The starting design is a nanobody that sits against helices of its target, a Cro/C1-type helix-turn-helix domain protein from unclassified Caudoviricetes.

Target: MKSNKMNIPVSINVCCAKHGKSKKEFAEFLGIKSQTLSNWLGGRTKPNIFQLEMMAAFFEMTIDEFIKIGA

Starting nanobody: QVKLQESGGGLVQPGGSLRLSCASSVPLSSFFILGWYRQAPGKQRELVAGINRDGRTLYADSVKGRFTISRDDAKNTVFLQMNSLTTEDTAVYYCNAKSLRPSALPQYWGQGTQVTVSS

Numbering runs sequentially along each chain, not by an antibody scheme. Every structure and binding outcome here is computed, and none is measured.

Binder I33, N52 and L58 gather around target F50, while N52 and R56 engage target E53. Binder F32 and L100 rest on target A57, and K98 and Q107 on target F29. Framework residues Y37 and L47 hydrogen-bond to the target backbone at F29 and G31.

## Position 32

What does F32V do in CDR1?

It ranks lower than the starting design, which remains the baseline. F32 lies against target A57, and with valine the model finds no reliable pose. The shorter side chain may leave that helix poorly covered.

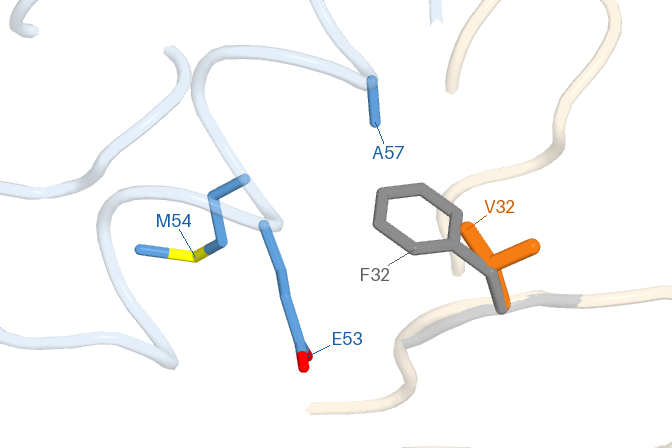
F32V laid onto the earlier pose, with the old side chain gray, the new one orange and target E53, M54 and A57 blue. Throughout, dashed lines are the polar contacts of just the one model drawn; the discussion ignores those that don't recur across predictions.

## Position 56

How does R56V fare in CDR2?

It is predicted to weaken binding. Valine cannot replace arginine's salt bridge to target E53, and the placement is too uncertain to show any compensating contact.

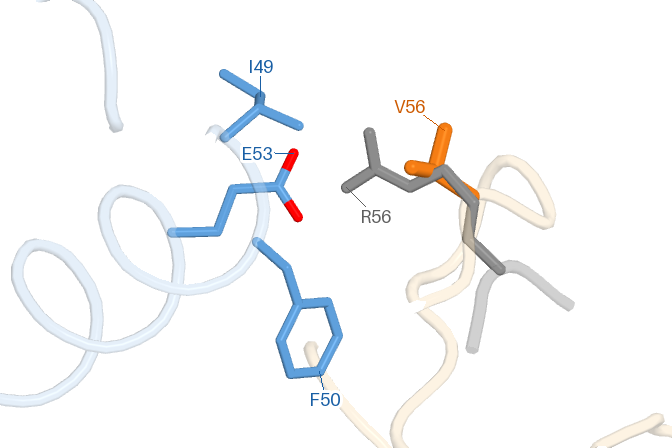
R56V beside target I49, F50 and E53.

## Positions 56 and 105

What about R56L+L105W?

The calculation disfavors it. Leucine also gives up the bridge to target E53, while tryptophan enlarges a CDR3 residue that has no steady contact. Without a dependable pose, their effects cannot be separated.

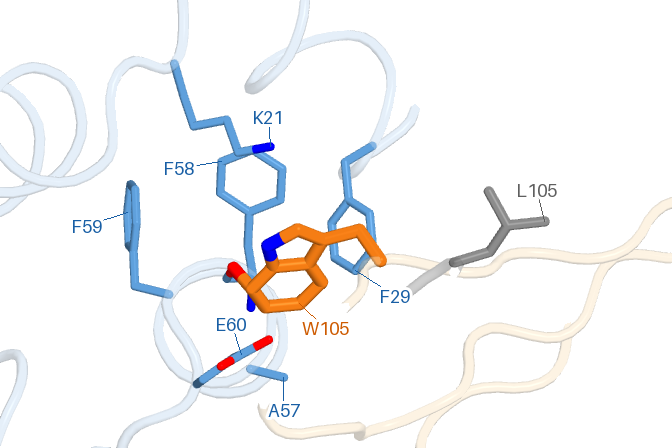
L105W near target K21, F29, F58 and E60.

## Positions 56 and 58

What happens with R56L+L58N?

This mutant ranks higher and becomes the baseline. L56 trades the salt bridge for nonpolar contact with target F50. N58 stays against that ring and adds a hydrogen bond to target N48, which leucine's side chain cannot make. Binder K98 also reaches target M54. The new bond plausibly helps, though neither swap is tested alone.

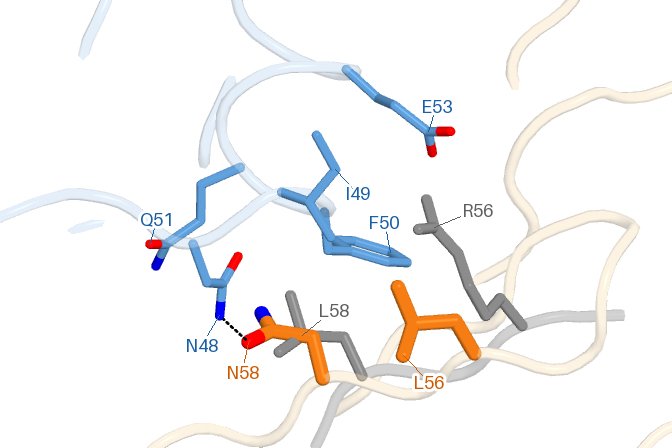
R56L+L58N with target N48, F50 and E53.

## Positions 50 and 52

How does CDR2 respond to G50N+N52S?

The mutant ranks far lower, with no convincing pose. Binder G50 only grazes target F50, so asparagine may crowd the ring. Serine may be too short to keep N52's hydrogen bond to target E53.

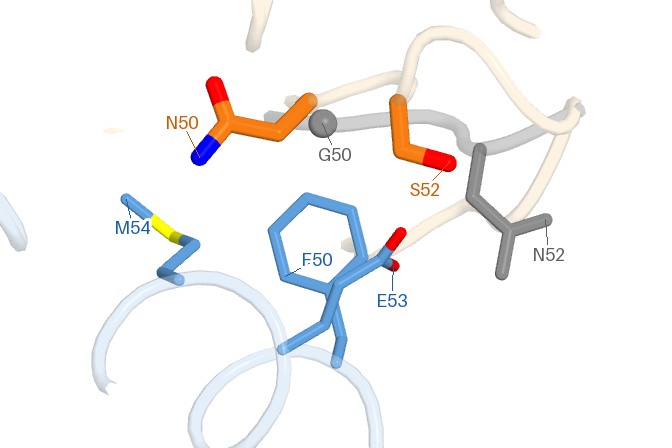
G50N+N52S near target F50, E53 and M54.

## Positions 56, 101 and 104

What does L56N+R101E+A104N change?

It is expected to reduce affinity. Polar N56 merely brushes target F50, where leucine sits snugly. In CDR3, position 101 still lacks a steady contact and 104 still skims target E60, so lost packing is the likeliest explanation.

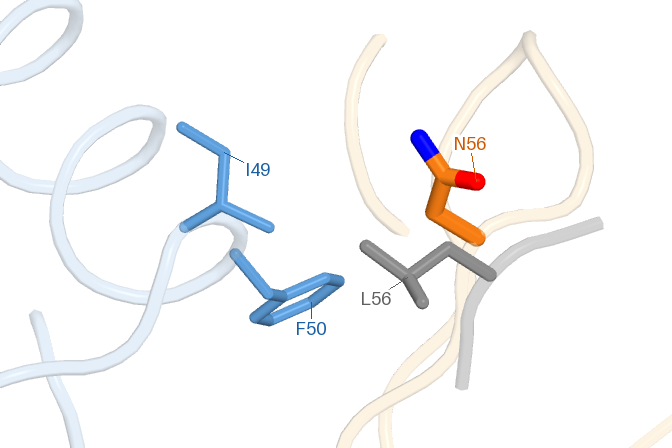
L56N beside target I49 and F50.

## Positions 58 and 98

Where does N58D+K98R rank?

Far below the baseline, and the model cannot place it reliably. Aspartate brings a charge beside target F50 and removes the amide that bonds to target N48. Arginine's broader tip may fit poorly where CDR3's K98 lies along target F29 and M54.

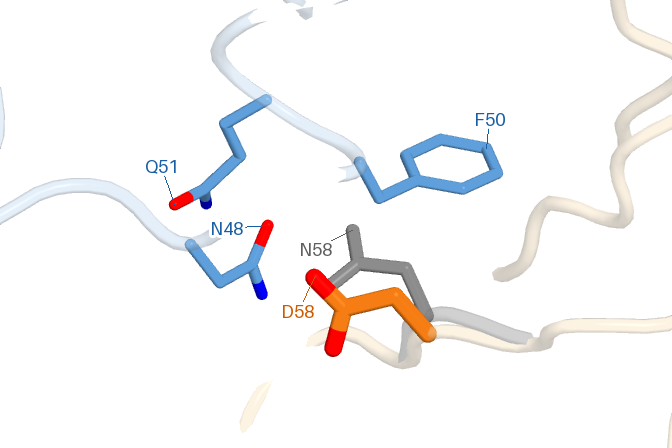
N58D laid onto the earlier pose, near target N48, F50 and Q51.

## Positions 32, 33 and 105

What comes of F32Y+I33V+L105Y?

It is less likely to bind, by the model. Y32 keeps target A57 but exchanges E53 for F29, V33 keeps target F50 but loses M54, and Y105 moves from target F29 to F58 and E60. Binder Y37 also loses its bond to the target backbone. No single cause stands out.

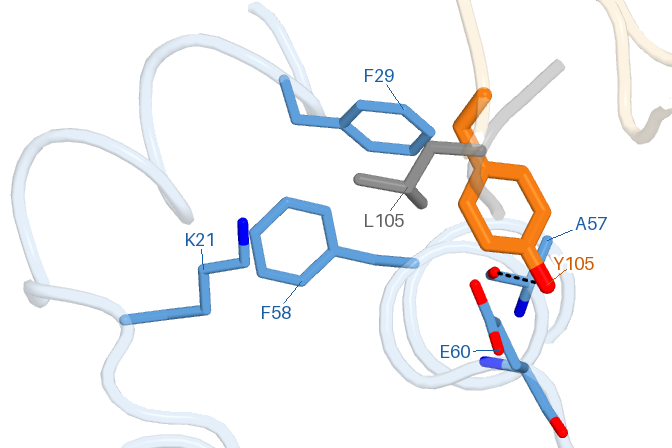
L105Y among target F29, F58 and E60.

## Positions 33, 54 and 105

And I33V+D54R+L105W?

It is predicted to strengthen binding and becomes the baseline. V33 touches both target F50 and M54 this time. In CDR2, R54 replaces an uninvolved acid and forms a salt bridge with target E53. The broad W105 spans target K21, F29 and F58 and hydrogen-bonds to the A57 backbone.

Binder F32 gains target M54, and the S103 backbone bonds to target E60. These gains apparently outweigh losing both framework hydrogen bonds and Y37's contact with target G31. The baseline now includes R56L+L105W, a pair disfavored on its own, so context matters.

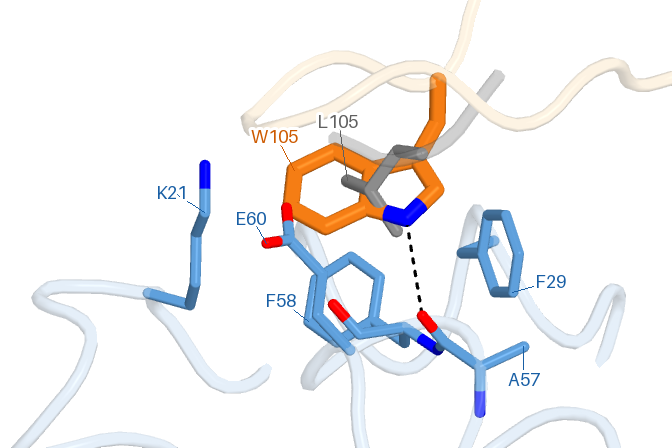
L105W with target K21, F29, A57 and F58.

## Positions 57, 98 and 105

How does T57M+K98Y+W105Y compare?

The calculation strongly disfavors it and settles on no clear pose. Tyrosine may be too bulky where K98 meets target F29, yet too small to cover W105's patch. T57 in CDR2 hardly reaches target F50, so its part is unclear.

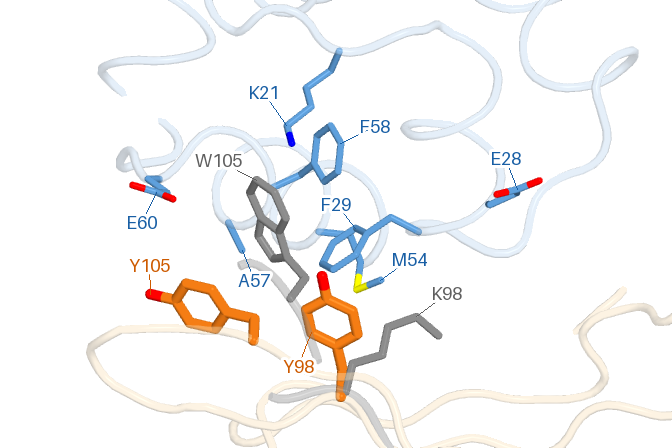
K98Y+W105Y laid onto the earlier pose, near target F29, M54 and F58.

## Positions 52, 54 and 56

What do the aromatic rings of N52F+R54F+L56F do?

They are expected to reduce affinity sharply. Phenylalanine can supply neither N52's hydrogen bond nor R54's salt bridge to target E53. Three rings may also crowd target F50, though no trustworthy pose confirms this.

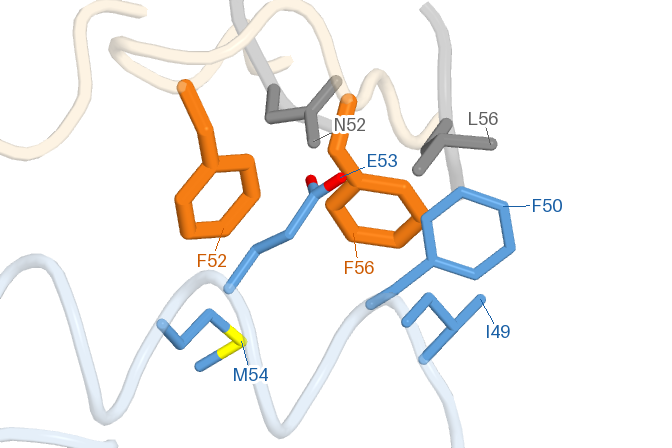
N52F+L56F near target I49, F50 and E53.

## Position 103

What is the effect of S103G in CDR3?

It ranks far higher and is carried forward. The backbone hydrogen bond to target E60 survives, as it needs no side chain. Binder F32 and L100 gain target F29, and Y37 regains target G31, while L100 leaves target A57 and W105 leaves target K21. Glycine's flexibility may let the loop settle more comfortably.

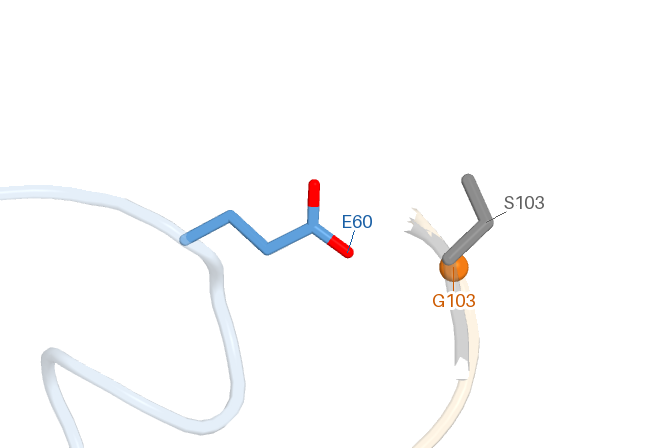
S103G beside target E60.

## Positions 32, 54 and 56

How does F32L+R54T+L56F turn out?

Predicted binding is much weaker. L32 keeps target A57 but trades the hydrophobic F29 and M54 for E53, and T54 loses the salt bridge. Hydrogen bonds from G103 to target E60 and W105 to target E25 disappear too. F56 touches target I49 as well as F50, apparently too little to compensate.

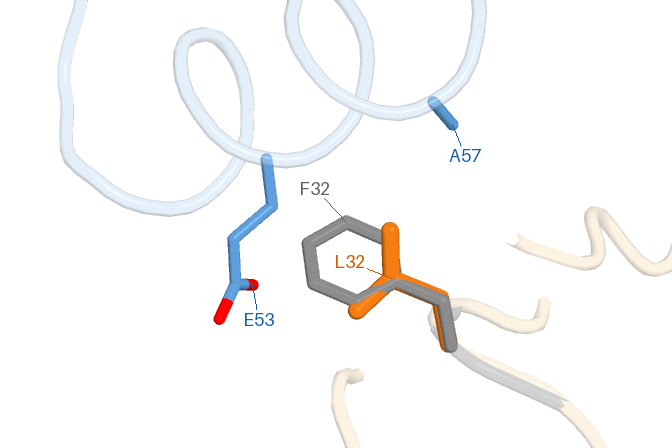
F32L near target E53 and A57, with the old binder laid onto the new pose.

## Positions 52 and 58

What follows from N52V+N58Q?

The mutant is far less likely to bind, by the model, and its position is unresolved. Both asparagines lie against target F50. Valine cannot keep the hydrogen bond to target E53, and the longer glutamine may misalign the one to target N48.

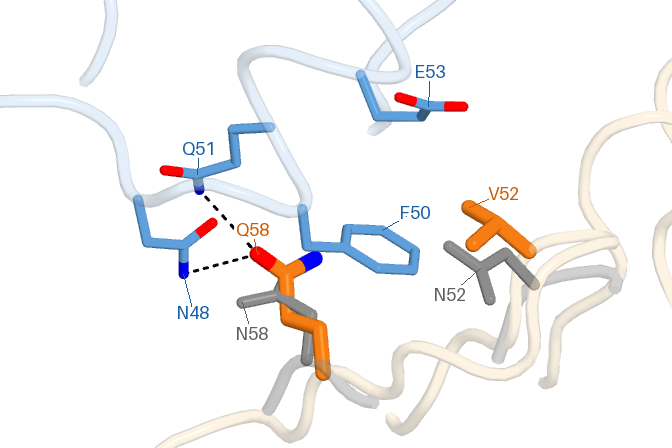
N52V+N58Q with target N48, F50 and E53.

## Positions 50, 56 and 58

Where does G50D+L56Y+N58Q land?

It ranks far lower, without a reliable pose. All three swaps enlarge residues next to target F50, and one adds charge. Crowding or a disturbed bond to target N48 could be responsible.

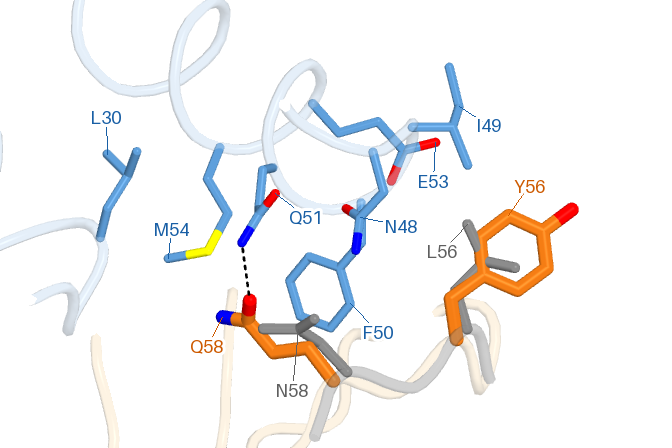
L56Y+N58Q near target N48, I49 and F50.

## Positions 58 and 107

What does the model make of N58D+Q107L?

It strongly disfavors the pair and cannot dock it with confidence. The swaps remove two hydrogen-bonding amides, N58 facing target N48 and CDR3's Q107 facing target E28. Either loss could matter.

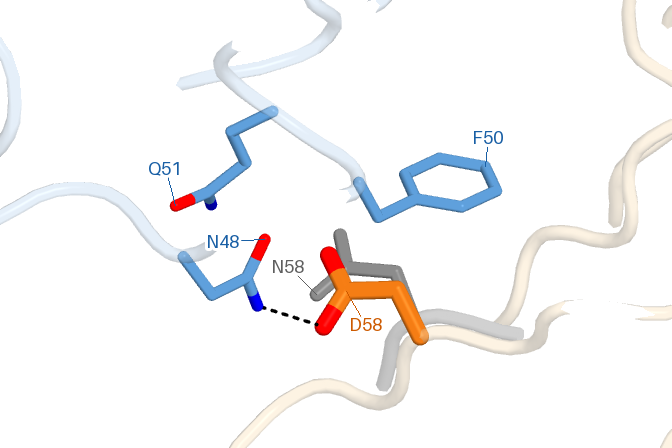
N58D beside target N48, F50 and Q51.

## What the target wants

The best design carries I33V+D54R+R56L+L58N+S103G+L105W and ranks far higher than the start.

Its sequence: QVKLQESGGGLVQPGGSLRLSCASSVPLSSFFVLGWYRQAPGKQRELVAGINRRGLTNYADSVKGRFTISRDDAKNTVFLQMNSLTTEDTAVYYCNAKSLRPGAWPQYWGQGTQVTVSS

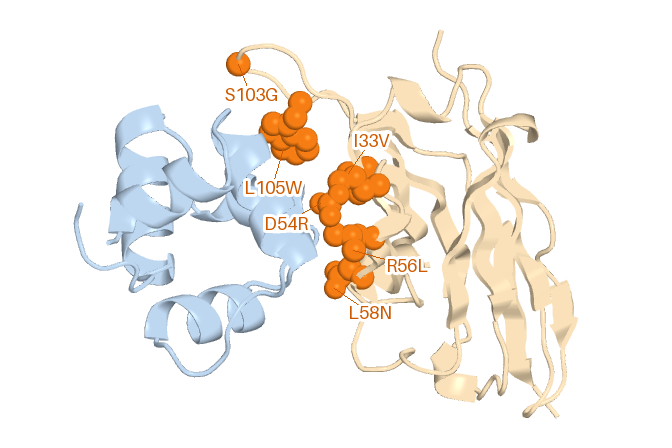
The final complex, with the target pale blue, the binder pale orange and the changed side chains as orange spheres.

The predictions favor covering two hydrophobic patches and bonding to their polar rims. Around target F50 and M54, that means modest nonpolar side chains at binder 33 and 56. At the edge, binder N52 and R54 pair with target E53, and binder N58 with target N48.

Around target F29, they favor aromatic F32 and W105, supported by K98 and L100. Binder W105, Q107 and the G103 backbone bond to target E25, E28 and E60, respectively. Glycine at 103 is the only gain isolated by a single swap.

The calculations argue against shrinking binder F32, crowding target F50, or stripping target E53 of partners without compensation. Every mutant that replaces binder G50, N52, N58 or K98 ranks far lower, although each also carries other swaps.